The target was immunity protein 10 of a polymorphic toxin system from Lysobacter.

Target sequence: MKTYPIEEVHSGEDDCLWVSLGFVSESDPLDVLHIVCAYEVEPQDREHGMDAIYLERDDQSRGGYGGAQRILVDERAVEVRLNEAGRALLEFEDSLCLLWPAELAGKAEALRILGRMRECESGRAIELA

Starting binder sequence: MRFLEKVIFIGARRLRDRFIVTYQEIMEALENGDDDDEELEELIEKLGELYPKIVPINVREMVEYLKSLIENR

In silico complex, binder last:
Amino acid sequence: MKTYPIEEVHSGEDDCLWVSLGFVSESDPLDVLHIVCAYEVEPQDREHGMDAIYLERDDQSRGGYGGAQRILVDERAVEVRLNEAGRALLEFEDSLCLLWPAELAGKAEALRILGRMRECESGRAIELA
Amino acid sequence: MRFLEKVIFIGARRLRDRFIVTYQEIMEALENGDDDDEELEELIEKLGELYPKIVPINVREMVEYLKSLIENR
């Protein structure tokens, strides 16, 4: 498990639900994990494995679906447990734990949006602890 | 502001991926010699509907090219 403080957060409700968590990693002082969830799943999505959470690290060359075995969310952290595919896609050797600082602008909205992802079929990996 | 640049298009990631898999389905049908031109045209129309919501212009050119491949086979 690699653990990082969250430095910056943005989130939104556009074509999809999304949350982006900025952190400082060993390789990038402006690293970011994007967590993306569809509102509704289409049959085409299921045929292509797009009926799951989309994770992306930094840019779209390190992104894909179904890499999150579980995402535990609470007031302390966003803990992302990666399966083998997720570790390969994101280039993380282990699971990822992103810690909320004591105060962070955008935290409350990001938690609300993560809670909404849990209500969606493709957000089933999300658990509120 | 570098972080904001990384998030500017995240809200459209699902549209991007639906576009990509629609394109992949078209290419597979063309490679396999699928004779269902109506189904192919529906996929091409779906492709053309998705792209303007995400990224400008080069996809409209791609849609016209793909339609020309169907017309000339």

All structures and outcomes described here are computed predictions, plausible but not verified by measurement.

## Step 1: R14P

The binder substitution R14P made the modelled interaction much stronger and gave the new working design. In helix 2, arginine had formed a salt bridge with target D45 and reached M50 and Y65. Proline gave these up but stayed against target C16, V36 and A38, while binder I57 and R60 gained contacts with target D15 and D14, respectively. Proline often suits the first turn of a helix, and its rigidity may have helped seat the binder.

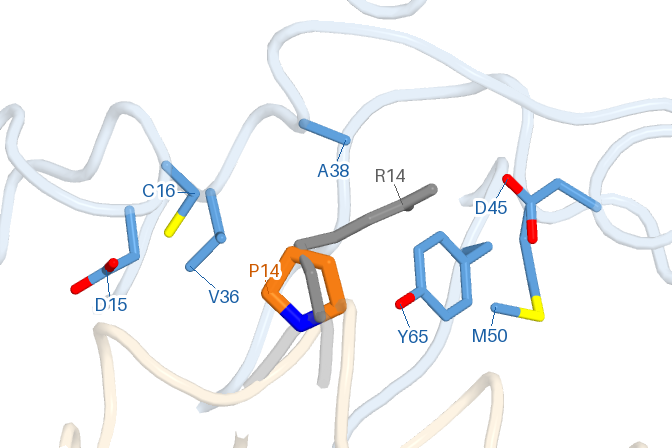
R14P, with the old side chain in gray, the new one in orange and target residues including C16, V36, A38 and D45 in blue. Here and below, any dashes link polar atoms that lie close in one sampled model; the text follows the consensus of the predictions, so the two can differ.

## Step 2: L15A

L15A, in helix 2, was predicted to be harmful and was dropped. Neither side chain touched the target consistently, but other contacts disappeared, including binder P14 with target A38 and binder R60 with target D15. The leucine may have mattered indirectly, by positioning other residues.

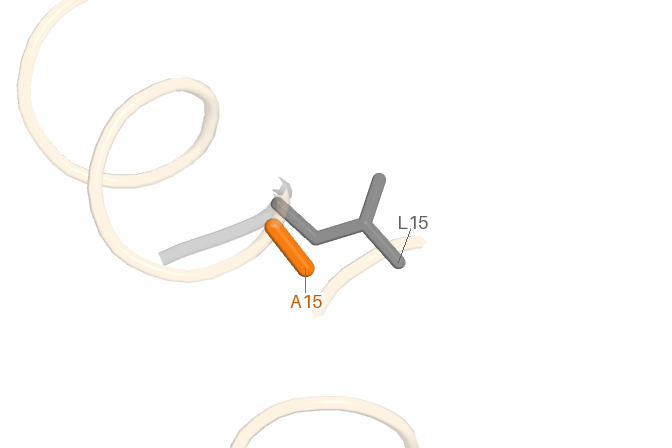
L15A, with no target residue near enough to be drawn.

## Step 3: F3Q, R16K and R60Q

Together, F3Q, R16K and R60Q greatly weakened the modelled interaction and were discarded. In helix 1, F3 had nestled among target E8, H10, S20, L21, G22 and V32, where glutamine found no lasting contact. Binder K16 only grazed target Q60, whereas arginine had hydrogen-bonded to it and to Y54. R60Q removed the salt bridges to target D14 and D15. Any of these losses could have contributed.

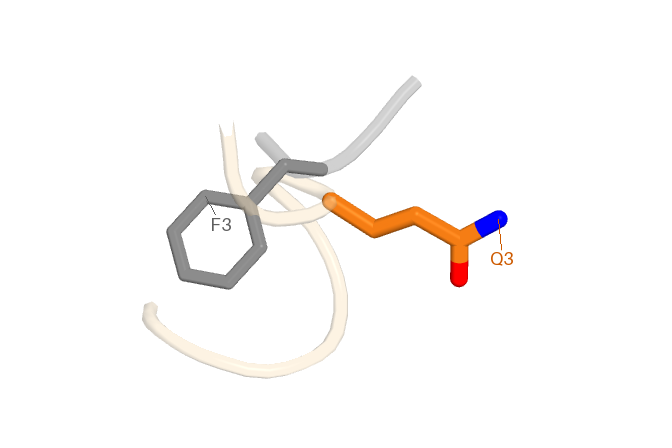
F3Q, with the old binder laid onto the new pose and no target residue near enough to be drawn.

## Step 4: V21A

V21A was predicted to be very harmful, so valine stayed. From helix 2 it had rested against target Q44, H48 and M50, and the shorter alanine no longer reached M50. Binder I57 and R60 also lost contacts with the target's D14–D15 loop. This suggested that position 21 needed enough nonpolar bulk to reach the methionine.

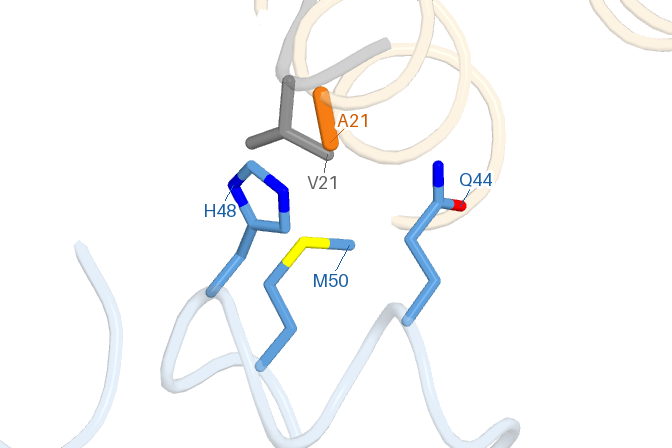
V21A beside target Q44, H48 and M50.

## Step 5: V7L and E25D

The modelled interaction became much weaker with V7L and E25D, and neither was kept. Binder D25 retained the glutamate's hydrogen bonds to target Q44 and H48, and remained near the like-charged E47. In helix 1, position 7 shifted from target W18 to H10, and binder F3 lost touch with target S20 and L21. The larger leucine may have displaced that helix, although it was not tested alone.

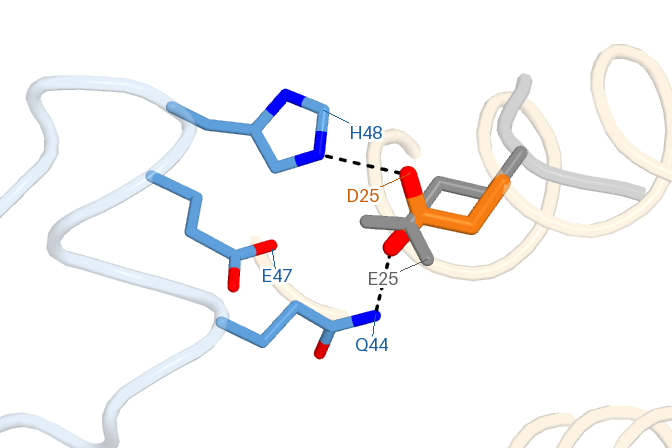
E25D with target Q44, E47 and H48.

## Step 6: K6H

K6H, in helix 1, was predicted to do great harm and was rejected. Lysine had formed salt bridges with target D28 and D58 and a hydrogen bond to the L30 backbone. The variant could not be placed reliably, so its contacts were unknown. Histidine, shorter and mostly uncharged, was probably a poor match for this acidic patch.

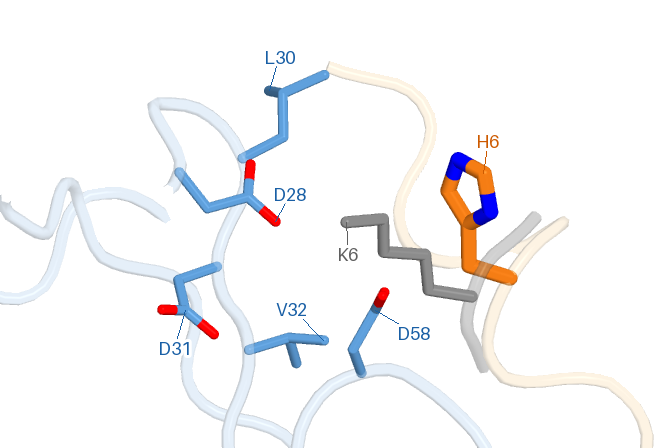
K6H near target D28, L30, D31, V32 and D58.

## Step 7: I10S, E25S and R60V

Combining I10S, E25S and R60V left the modelled interaction far weaker, and the working design stood. Binder I10 had lain against target W18 and H34, binder E25 had hydrogen-bonded to target Q44 and H48, and binder R60 had paired with target D14 and D15. With all three helices altered and the resulting binding arrangement uncertain, no single cause could be identified.

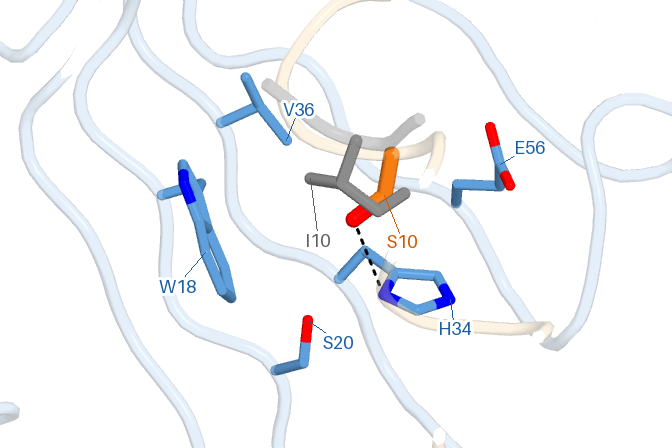
I10S among target W18, S20, H34, V36 and E56.

## Step 8: P14R, R16E and E61K

P14R, R16E and E61K were jointly predicted to be helpful, and all entered the working design. The restored R14 regained its salt bridge to target D45 and its hydrogen bond to the M50 backbone. In helix 3, E61 had merely brushed target W18, whereas K61 paired with target D14. R16E gave up hydrogen bonds to target Y54 and Q60. The new charge pairs may have outweighed that loss, but arginine alone had fared much worse than proline at position 14, so the gain belonged to the combination.

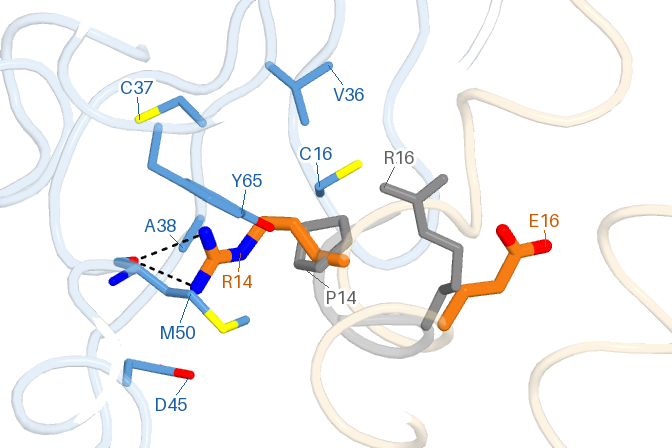
P14R and R16E, with target residues including C16, V36, A38, D45 and M50.

## Step 9: F3Y

With F3Y the modelled interaction weakened sharply, and phenylalanine was retained. Tyrosine added hydrogen bonds to the backbone of target F23 and D31 and touched L30, but lost H10, S20 and L21. Its hydroxyl may have drawn the ring into a poorer position, or cost more to remove from water than the new bonds repaid.

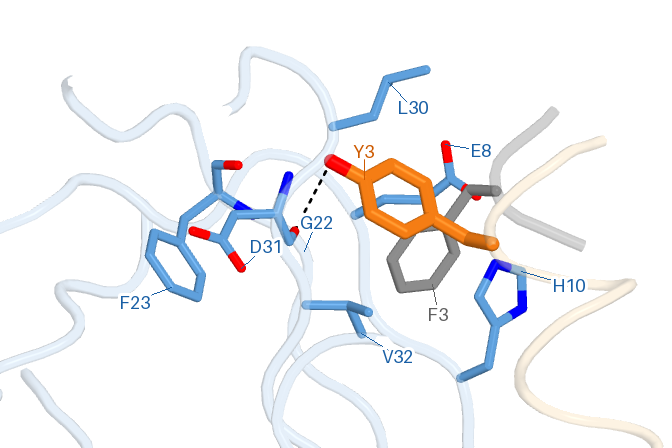
F3Y amid target E8, H10, G22, F23, L30, D31 and V32.

## Step 10: G11P, R14Y and V21A

The set G11P, R14Y and V21A was predicted to be strongly harmful and went no further. Proline, which has no backbone NH, touched target W18 but lost the loop glycine's backbone hydrogen bond to target D15. The neutral Y14 could not keep arginine's salt bridge to target D45, and binder A21 reached only target H48. V21A had already been damaging alone, so the share of the other substitutions was unclear.

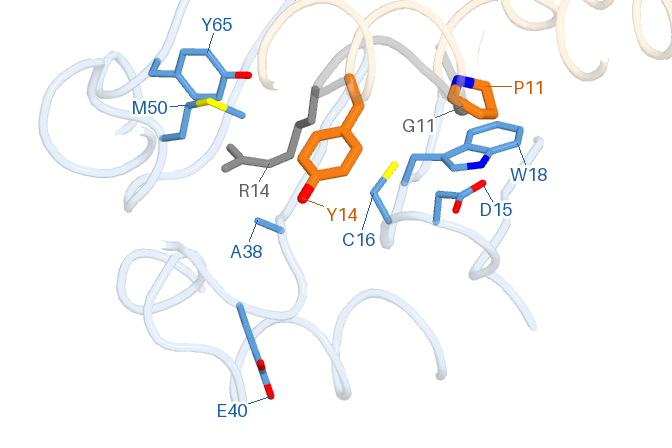
R14Y and G11P, with target residues including D15, C16, W18, A38 and M50.

## Step 11: F3W and V59E

F3W with V59E strengthened the modelled interaction, and both were carried forward. Like tyrosine, tryptophan left target H10, S20 and L21, reached L30 and hydrogen-bonded to the D31 backbone. It also lay against target E7 and F23, and the backbones of binder R2 and W3 formed hydrogen bonds with target E8. The broader ring may explain the contrast with tyrosine. Position 59, in helix 3, had no persistent target contact before or after, but its contribution could not be separated.

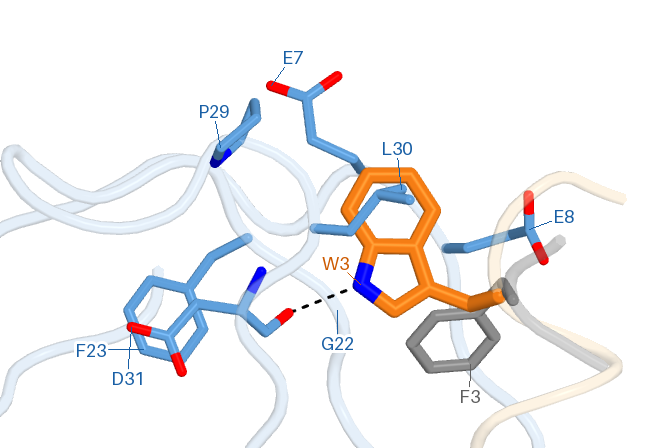
F3W with target E7, E8, G22, F23, P29, L30 and D31.

## Step 12: R18N

R18N was predicted to be highly harmful and was not adopted. From helix 2, arginine had formed salt bridges with target E42 and D45. The variant had no dependable placement, plausibly because the short, neutral asparagine offered neither the reach nor the charge for those carboxylates.

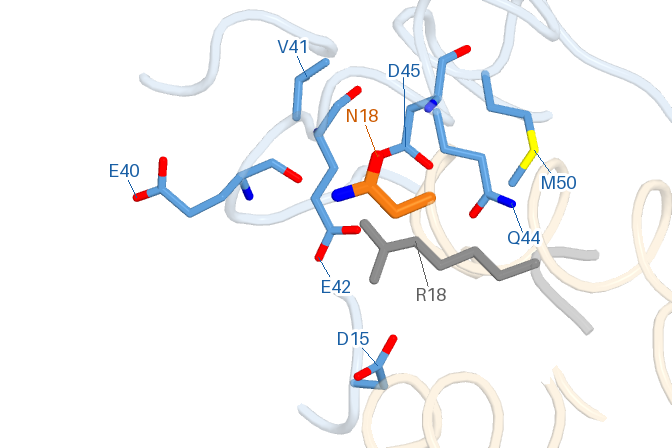
R18N laid onto the earlier design's pose, near target residues including E40, E42, Q44 and D45.

## Step 13: I57K

The modelled interaction got weaker with I57K, so isoleucine remained in helix 3. It had touched target D14, whereas lysine formed a salt bridge with target D15. Meanwhile binder R60 lost its bridge to target D14, so the added charge may have rearranged the pairing on this loop without improving it.

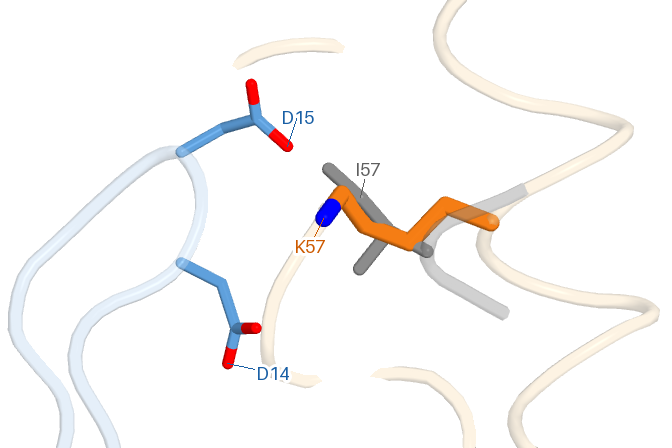
I57K beside target D14 and D15.

## Step 14: R2I, I10A and L15V

R2I, I10A and L15V were predicted to be very harmful as a group and were set aside. Binder I2 still touched target L30 but lacked the backbone hydrogen bond to E8. Shrinking binder I10 to alanine preserved contact with target W18 and lost H34 and V36. Binder V15 gained a backbone hydrogen bond to target D15. Looser packing at position 10 was a plausible cause, though it was not isolated.

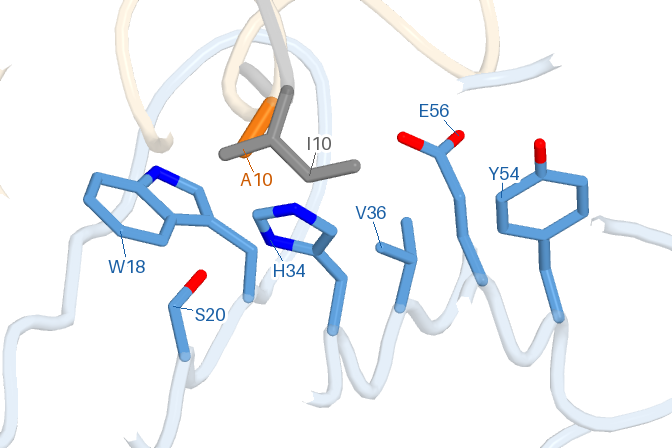
I10A with target residues including W18, H34 and V36.

## Step 15: L15R

L15R made the modelled interaction much weaker, leaving the working design unchanged. Arginine lay against target D15 as leucine had, without forming a salt bridge, and binder R60 lost its bridge to target D14. Some contacts were gained elsewhere, and the changes did not readily explain so large a decline.

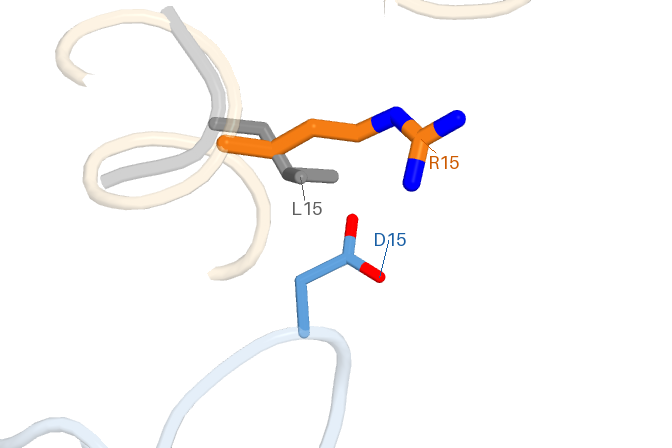
L15R next to target D15.

## Step 16: I10F, R13L and R18W

Substantial harm was predicted for I10F, R13L and R18W, and none was retained. The variant's position on the target was unresolved. Binder R13 had paired with target E56, and binder R18 with target E42 and D45, which uncharged replacements could not reproduce. Phenylalanine may also have crowded the space that isoleucine had filled by target W18, H34 and V36.

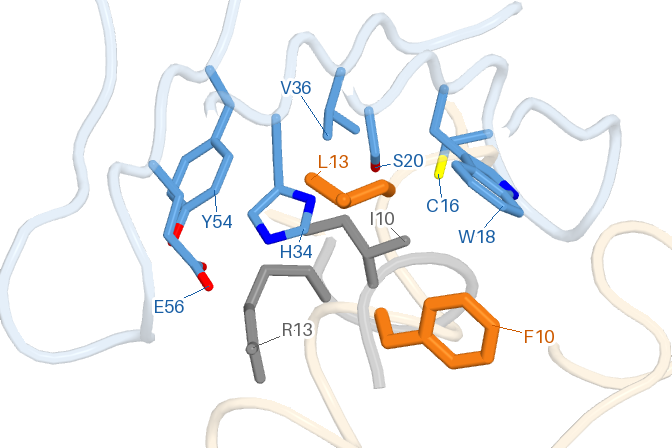
I10F and R13L laid onto the earlier design's pose, with target residues including W18, H34, V36, Y54 and E56.

## Step 17: R2F and L15N

After R2F and L15N the modelled interaction was far weaker, and the pair was dropped. Binder F2 stayed against target L30, but binder positions 2 and 3 lost their backbone hydrogen bonds to target E8. Asparagine added a hydrogen bond to target D15. A loosened N-terminus, the loss of leucine, or both may have been responsible.

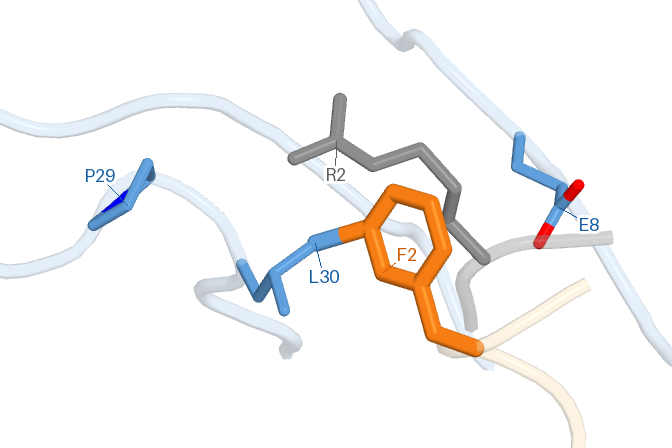
R2F near target E8, P29 and L30.

## Step 18: K6E, V21L and T22S

K6E, V21L and T22S were predicted to be severely harmful and were rejected. No trustworthy arrangement of the complex emerged. Reversing the charge of binder K6, which had paired with target D58, probably introduced repulsion. The helix 2 substitutions could also have disturbed the fit against target Q44, H48 and M50, including threonine's hydrogen bond to Q44.

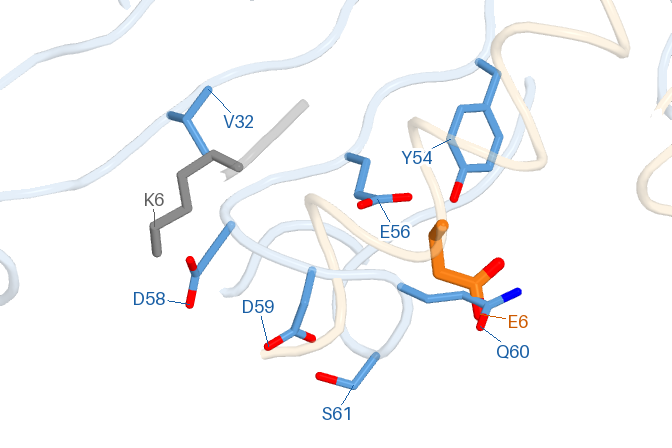
K6E laid onto the earlier design's pose, near target residues including V32, E56, D58 and D59.

## Step 19: V21I

V21I was predicted to be harmless but brought no clear gain, so valine was kept. Isoleucine met the same target residues, Q44, H48 and M50, while binder K46 lost its salt bridge to target E42. The site appeared to tolerate a slightly larger β-branched side chain.

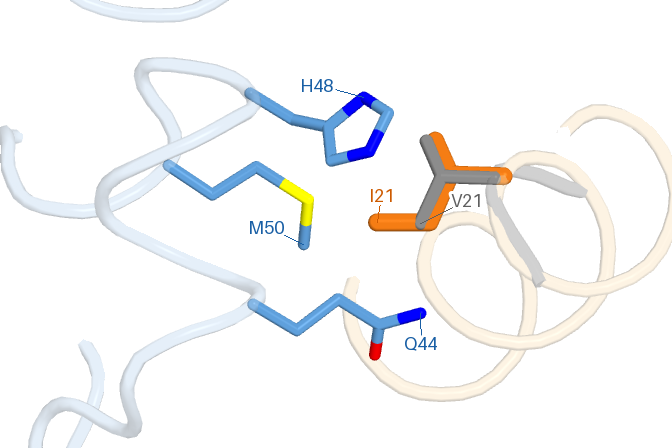
V21I against target Q44, H48 and M50.

## The final design

The best design overall came from step 11, and its modelled interaction was much stronger than that of the starting binder, with a confidently predicted interface. It carried F3W, R16E, V59E and E61K, position 14 having returned to arginine.

Final binder sequence: MRWLEKVIFIGARRLEDRFIVTYQEIMEALENGDDDDEELEELIEKLGELYPKIVPINERKMVEYLKSLIENR

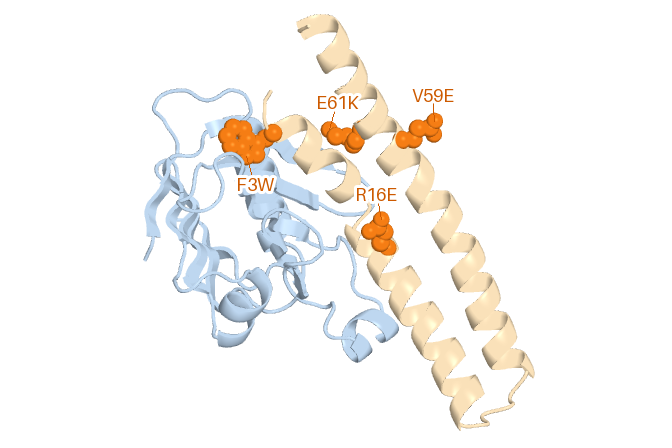
The final complex, with the target in pale blue, the binder in pale orange and the side chains that differ from the start as orange spheres.

## What the predictions favored

The predictions favored long, positive side chains facing the target's acidic residues: binder K6 at target D58, binder R13 at target E56, binder R18 at target E42 and D45, and binder R60 at target D14. Single substitutions supported this most clearly for K6 and R18. Extra positive charge was no general remedy, as L15R and I57K showed. Binder position 14 lay against target C16, V36 and A38, where proline was favored as a lone substitution and arginine returned only alongside R16E and E61K.

Nonpolar side chains needed a close fit. Binder position 3 favored phenylalanine or tryptophan by target G22 and V32, the latter tested only with V59E. Binder V7 and I10 covered target W18, and every combination that replaced either fared much worse. Position 21 suited valine or isoleucine reaching target M50, with binder T22 and E25 supplying hydrogen bonds at target Q44 and H48.

The predictions argued against tyrosine at binder position 3, alanine at 21, shorter neutral residues at 6 or 18, and replacing L15, even though that leucine made little direct contact with the target.